# Fitting a nanobody to a Caulobacter HPt domain

How does a binder hold on to helices where greasy side chains lie among acids and bases? It has to cover the hydrocarbon without stranding a charge. That was the problem posed by our target, an HPt domain-containing protein from an unclassified Caulobacter.

Target: MSVDDCSTWGRLTSLPSRSIRHCWLRTFAPRLRAAMVNDPLAPLRARFTQRCVDDIATLRSLLNQDEVVRREPLRLLVHGLSGIAGSFGHASLSALAGDMDYALTQDQLVSDEKLSELVTALERIISEALGSEEP

Starting nanobody: EVQLQESGGGLVQAGGSLRLSCAASGSTFGIVLMGWYRQAPGKQREVVAVIFSSGFTHYVDSVKGRFTISRDNAKNTVYLQMNSLKPEDTAVYYCNVWLGRGGSYQEWGKGTLVTVSS

The two are predicted to dock like this:
Amino acid sequence: MSVDDCSTWGRLTSLPSRSIRHCWLRTFAPRLRAAMVNDPLAPLRARFTQRCVDDIATLRSLLNQDEVVRREPLRLLVHGLSGIAGSFGHASLSALAGDMDYALTQDQLVSDEKLSELVTALERIISEALGSEEP
Amino acid sequence: EVQLQESGGGLVQAGGSLRLSCAASGSTFGIVLMGWYRQAPGKQREVVAVIFSSGFTHYVDSVKGRFTISRDNAKNTVYLQMNSLKPEDTAVYYCNVWLGRGGSYQEWGKGTLVTVSS
């Protein structure tokens, strides 16, 4: 039985090197637990931030694709993002994504410059979320 | 899985400079941002600086104008140039990467100690 100090129940399937990293994360993430107790919406905001990171990765992949080929994947992304961003109070992002969604449903193409604008908006939102721990 | 290797920590006089490095290896496809966090004794970990693969950067206010984050995309390496160091900058500095596509997650370095003596 290979068990480290932090892995009291997952002993048989845990590799020591992976267990050390998981133990470190559990030890050094107390603010996430405190935030969940005091702010029940914190997990949802954290998931939205994670979604923004995923969306940037997807948009960067789409920037390497032909404008016609990328239309449907882009439309799906911006359709979902428009709704979710509005729910989290990001009206400018919601409007930008919604304008792109509308253009794509009208069989228009979306330029690389417009996709880059969306990436920049997401980067700002992620940066603000990371910096909100200032107070 | 991504592995992070930090270097460059140490002891330095107030007003001095230090440069931290962090190399990412392994499955580095999908890294969206890299950055540095720090944790002083008795304090919560805080973001210091982040840099996106696009080059977009963000700094906590207390280090703006003194610290510069940069990256070498070919080497998946992020650097933190720390100038005009103050005793208040004393902390363990952690490299961090955030990956996207298929569910985002973070990987953390082991940390490197920076001590600024007055």
């Amino acid at each position: 039985m290979s068990v480290d100090d932090c892995s009291t129940w997952g002993r048989l399937t845990s590799l020591p090197s992976r267990s050390i990293r998981h133990c470190w994360l559990r030890t050094f993430a107390p603010r996430l637990r405190a935030a969940m107790v005091n702010d029940p919406l914190a997990p949802l905001r954290a998931r939205f931030t994670q979604r923004c990171v995923d969306d940037i990765a997807t948009l960067r992949s789409l920037l390497n694709q032909d404008e016609v080929v990328r239309r449907e994947p882009l439309r799906l992304l911006v359709h979902g993002l428009s709704g979710i961003a509005g729910s989290f109070g990001h009206a400018s992002l919601s409007a930008l994504a919604g304008d792109m969604d509308y253009a794509l449903t009208q069989d228009q193409l979306v330029s690389d410059e417009k996709l880059s604008e969306l990436v920049t908006a997401l980067e700002r939102i992620i940066s603000e979320a990371l910096g909100s721990e200032e107070p | 899985e991504v592995q992070l290797q930090e270097s460059g920590g140490g002891l330095v006089q107030a007003g001095g400079s230090l440069r931290l490095s962090c190399a990412a290896s392994g499955s580095t496809f999908g890294i969206v941002l890299m950055g540095w966090y720090r944790q002083a004794p008795g304090k919560q970990r805080e973001v210091v600086a982040v840099i996106f693969s696009s080059g977009f950067t963000h700094y906590v206010d207390s280090v703006k104008g003194r610290f510069t984050i940069s990256r070498d995309n070919a080497k998946n390496t992020v650097y933190l140039q720390m100038n005009s160091l103050k005793p208040e900058d004393t902390a363990v500095y952690y490299c961090n990467v955030w990956l996207g596509r298929g569910g985002s997650y973070q990987e953390w370095g082991k940390g490197t100690l920076v001590t600024v003596s007055s």

Every structure here was computed, and every verdict on binding came from a prediction, not a measurement. Numbering runs sequentially along each chain, without an antibody scheme.

At the outset, the binder's V32 in CDR1 rested on target V53, I56 and A57. CDR2 reached target R60 and the stretch from E123 to L130, while W98 in CDR3 covered target T49, Q50 and V53. Each mutant was compared with the current lead, and substitutions always refer to the binder.

## S53D+F56R+G103N

This mutant was predicted to strengthen binding and became the current lead. In CDR2, position 53 traded a hydrogen bond to target R60 for a salt bridge, despite lying near target E123. Position 56, formerly packed against target E123 and R124, now paired with E123. In CDR3, N103 gained a backbone hydrogen bond to target D54. Matching charges probably helped, but the pose shifted and no substitution was tested alone.

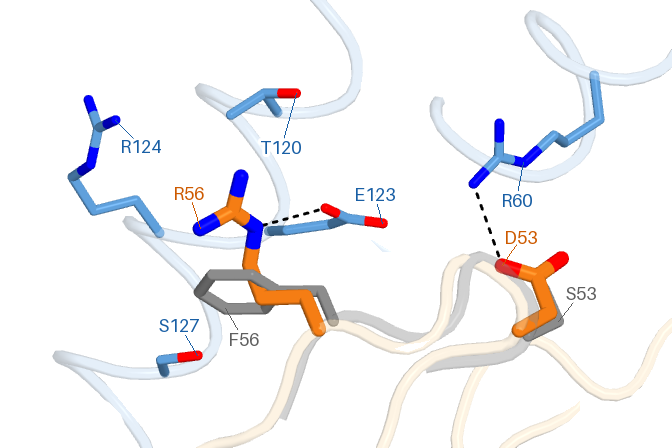
F56R and S53D near target R60, E123 and R124, with old side chains gray, new ones orange and the target blue. Only one of the repeated predictions is pictured each time, with dashes for its possible hydrogen bonds; a bond that most other predictions lack is treated as absent in the text.

## S54R+R101G

Predicted binding strengthened again, and both substitutions were carried forward. The serine in CDR2 had hydrogen-bonded to target E123. Arginine made that a salt bridge, and was long enough to lie against target V119 and hydrogen-bond to T120. In CDR3, G101 replaced a glancing contact with a backbone hydrogen bond to target D54. Either could have contributed.

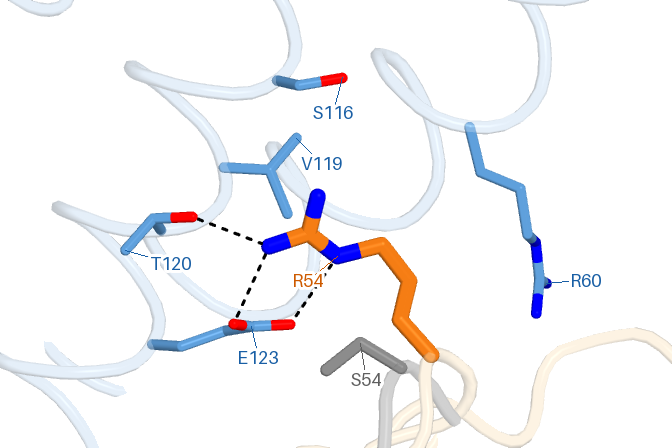
S54R with target V119, T120 and E123.

## R54Y+L99S

Here binding was predicted to weaken sharply, and no reliable pose emerged. Tyrosine could not supply arginine's charge to target E123, a plausible cause. L99 in CDR3 had only grazed target V53, though serine might have altered the loop.

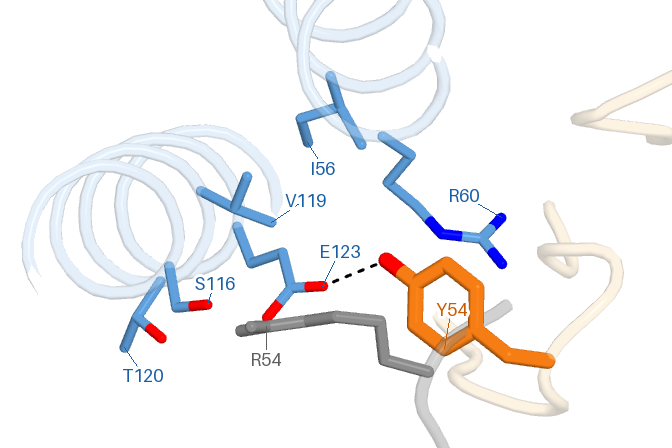
R54Y with target V119, T120 and E123.

## I31M+L33H

These CDR1 substitutions were predicted to weaken binding greatly, leaving the placement uncertain. I31 had bonded to target R60 through its backbone, and L33 had brushed target I126 and L130. Histidine may have been too polar there, but those contacts did not settle the cause.

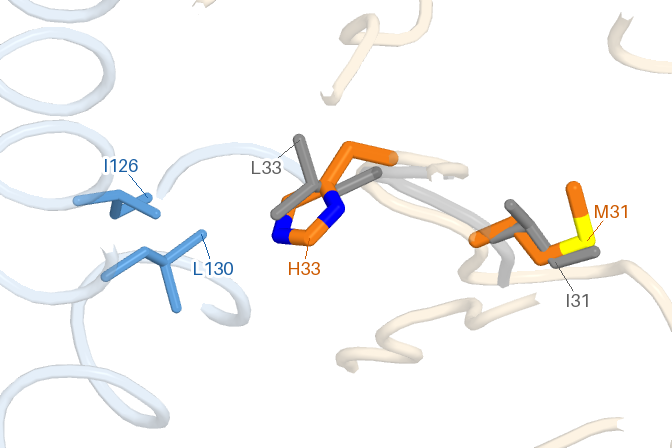
L33H and I31M laid onto the earlier pose, with target I126 and L130.

## V32W+L33P+L99F

A large loss of binding was predicted, with no dependable pose. V32 had fitted against target V53, I56 and A57, whereas L33 and L99 were peripheral. Tryptophan may have crowded that patch, proline may have distorted CDR1, and phenylalanine added bulk in CDR3.

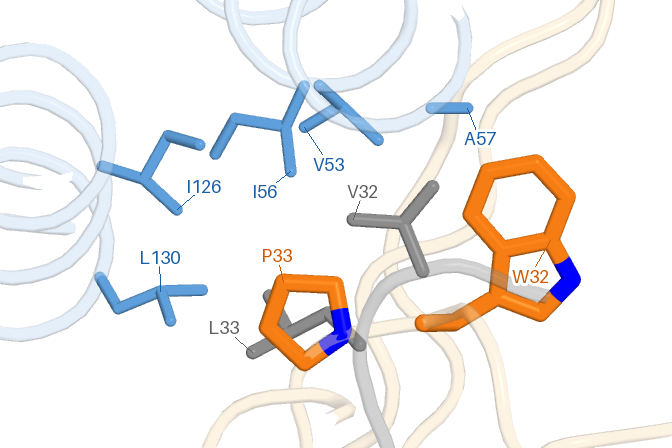
V32W and L33P with target V53, I56, A57, I126 and L130.

## D53S+R56G+N103G

The prediction was for much weaker binding. The pose moved, and S53 offered target R60 only a hydrogen bond in place of the salt bridge. G56 lost the arginine's packing on target E123 and R124. Those losses apparently outweighed relief from nearby like charges and a new backbone bond from G103 to target D54.

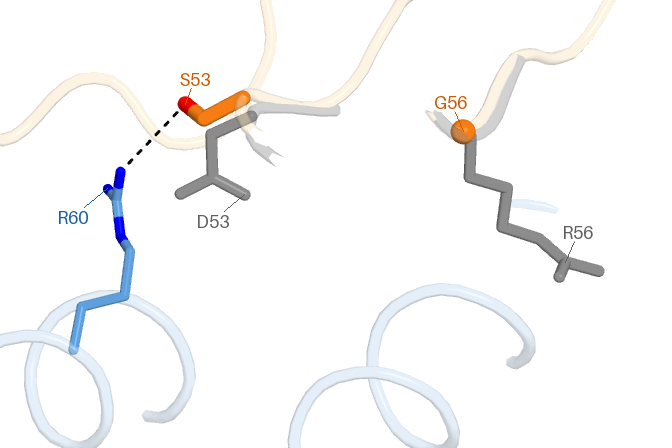
D53S and R56G near target R60, with the old binder laid onto the new pose.

## R56E+G100T

This pair was predicted to weaken binding severely. Position 56 still touched target E123, but now set acid against acid. T100 in CDR3, like the glycine, only skimmed the target, yet neighboring G101 lost its bond to target D54. The binder's R54 also approached target R60, so repulsion was a likely contributor.

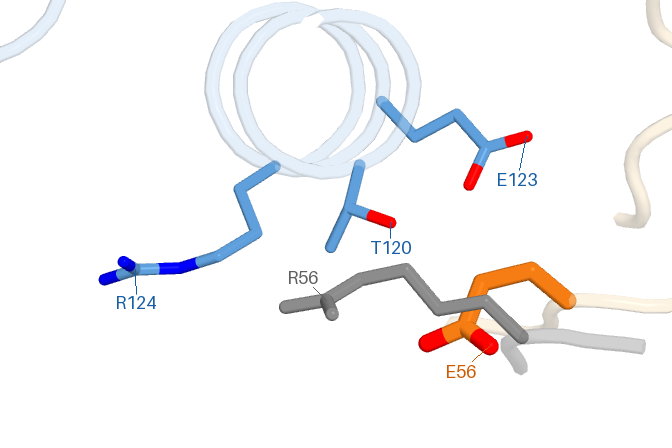
R56E with target T120, E123 and R124.

## R54Y+W98H

Predicted binding fell steeply, and the complex could not be placed reliably. Tyrosine again removed the charge facing target E123, while histidine offered a smaller, more polar ring where tryptophan had covered target T49, Q50 and V53. Either might have sufficed.

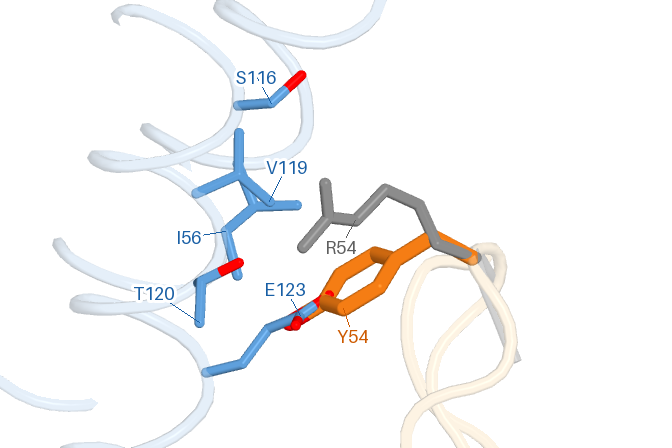
R54Y laid onto the earlier pose, with target V119, T120 and E123.

## F52Y+R54K

Binding was predicted to weaken markedly. In CDR2, Y52 kept phenylalanine's packing on target E123 and I126 and added hydrogen bonds to E123 and S127. But the pose shifted, K54 lay against target R60 instead of V119, T120 and E123, and G101 lost its backbone bond. Keeping a positive charge had not preserved arginine's contacts, and extra hydrogen bonds apparently did not compensate.

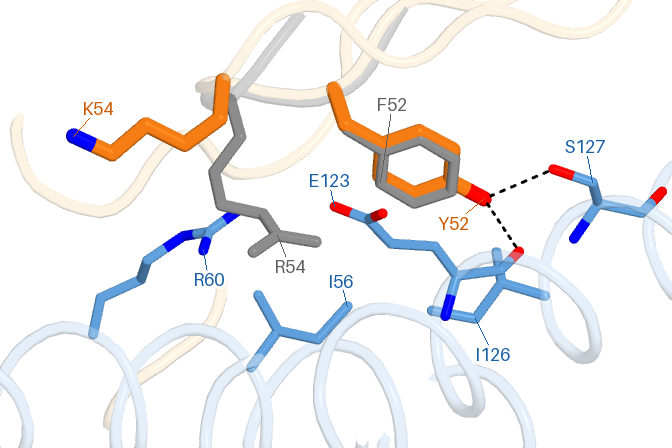
F52Y and R54K near target R60, E123, I126 and S127, with the old binder laid onto the new pose.

## L99A+Q106R

These CDR3 substitutions were predicted to strengthen binding, and the mutant became the current lead. Q106 had lacked a steady partner, but arginine formed a salt bridge with E133 in a target loop. A99 remained peripheral, while W98 gained a hydrogen bond to target Q50. Both the new charge pair and extra room beside W98 may have helped.

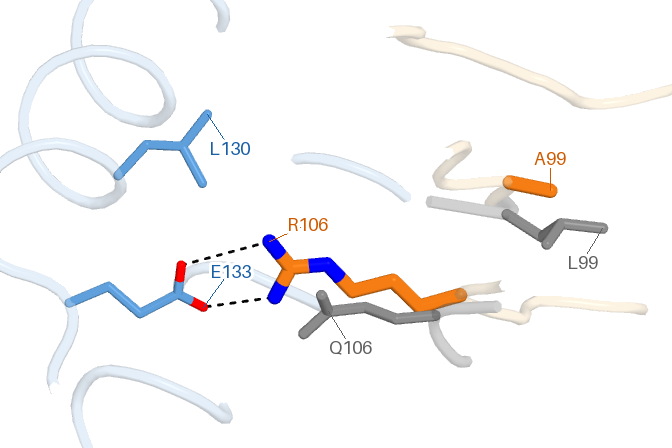
L99A and Q106R with target L130 and E133.

## I31V+R54N

Much weaker binding was predicted. In a shifted pose, position 31 lost its backbone bond to target R60, and position 54 lost all steady contact. Short, neutral asparagine seemed a poor stand-in for arginine at target E123, though valine could share the blame.

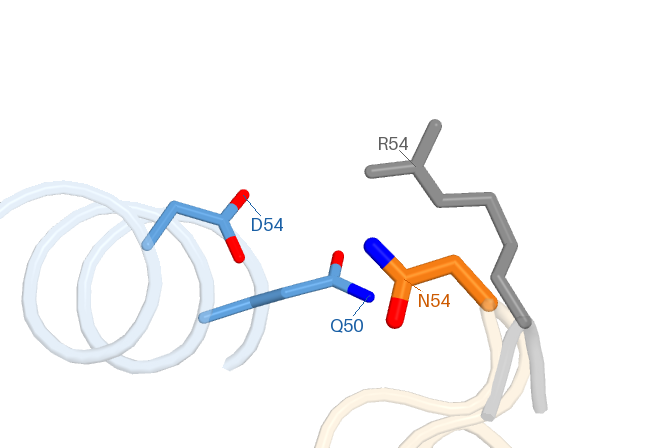
R54N with target Q50 and D54, the old binder laid onto the new pose.

## H58F+G101T

This mutant was predicted to weaken binding substantially and gave no trustworthy pose. H58 in CDR2 had rested on target S127, which might prefer a polar neighbor. Threonine may also have restricted the backbone shape that let G101 bond to target D54.

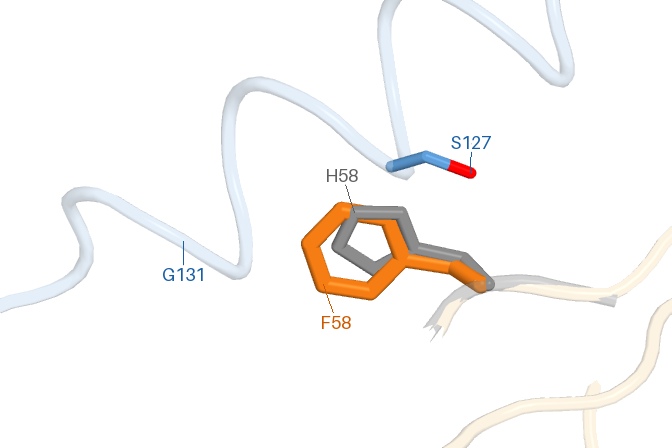
H58F laid onto the earlier pose, with target S127 and G131.

## F52N+S104R

Predicted binding dropped heavily, without a credible pose. Asparagine removed the ring that had covered target E123 and I126, probably sacrificing hydrophobic packing. S104 in CDR3 had made only light contact with target Q50 and D54, and arginine's effect there remained unclear.

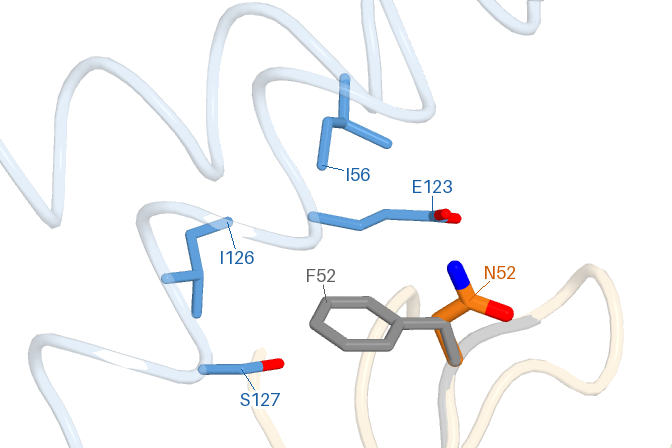
F52N laid onto the earlier pose, with target E123, I126 and S127.

## D53S+R56E+G100R

The combination was predicted to weaken binding considerably. R100 turned a marginal contact into packing on target D54 and A57 and a hydrogen bond to T58. However, S53 gave up the salt bridge to target R60, E56 put an acid against target E123, and framework V47 left target L130. The poorer charge match probably outweighed the gains.

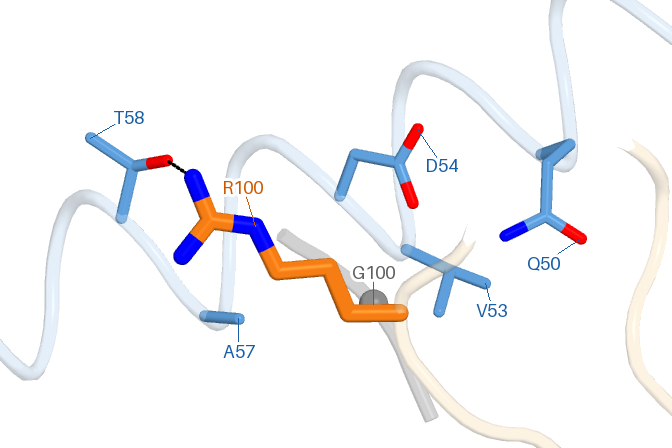
G100R with target D54, A57 and T58.

## D53Q+R54N

These substitutions were predicted to weaken binding drastically, and the pose was unresolved. Neutral amides replaced the CDR2 charges that had paired with target R60 and E123. Amides can hydrogen-bond, but that was apparently not enough.

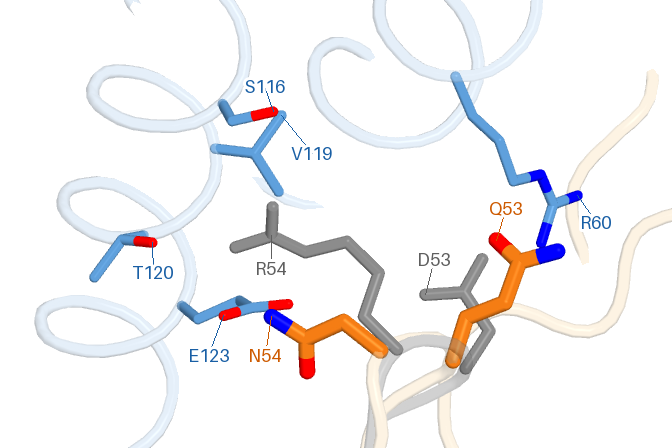
R54N and D53Q laid onto the earlier pose, with target R60, T120 and E123.

## G30D+R106N

Binding was predicted to weaken, though less dramatically. In CDR1, D30 turned a faint contact with target R60 into a salt bridge, while N106 lost the bridge to target E133. As the pose shifted, the binder's V47 and V50 left target L130. Despite gains around target Q50 and D54, the exchange seemed a poor one.

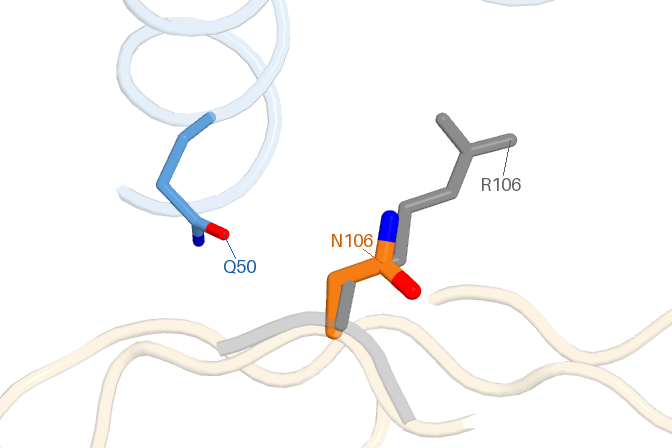
R106N near target Q50, with the old binder laid onto the new pose.

## What this target wants

The best design carried S53D+S54R+F56R+L99A+R101G+G103N+Q106R. Its modelled interface was confident, and it was predicted to bind far more strongly than the start.

Final nanobody: EVQLQESGGGLVQAGGSLRLSCAASGSTFGIVLMGWYRQAPGKQREVVAVIFDRGRTHYVDSVKGRFTISRDNAKNTVYLQMNSLKPEDTAVYYCNVWAGGGNSYREWGKGTLVTVSS

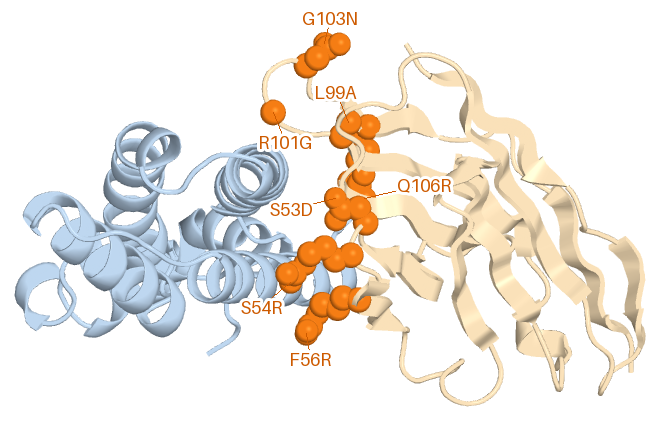
The final complex, with the target pale blue, the binder pale orange and changed side chains as orange spheres.

Because substitutions came in groups, the preferences at single positions remained inferences. The predictions favored a nonpolar footing: compact V32 on target V53, I56 and A57, aromatic F52 on target I126, broad W98 across target T49, Q50 and V53, and V47 and V50 on target L130.

Around it, they favored matched charges: aspartate at binder position 53 for target R60, arginines at 54 and 56 beside target E123, and arginine at 106 for target E133. They also favored keeping H58 on target S127, and the backbone bonds from I31 to target R60 and from G101 to target D54.

The changes to avoid, on these predictions, were replacing the binder's R54, even with lysine, neutralizing its D53, putting an acid at 56, crowding position 32, shrinking the rings at 52 and 98, and buying new contacts at the cost of established ones.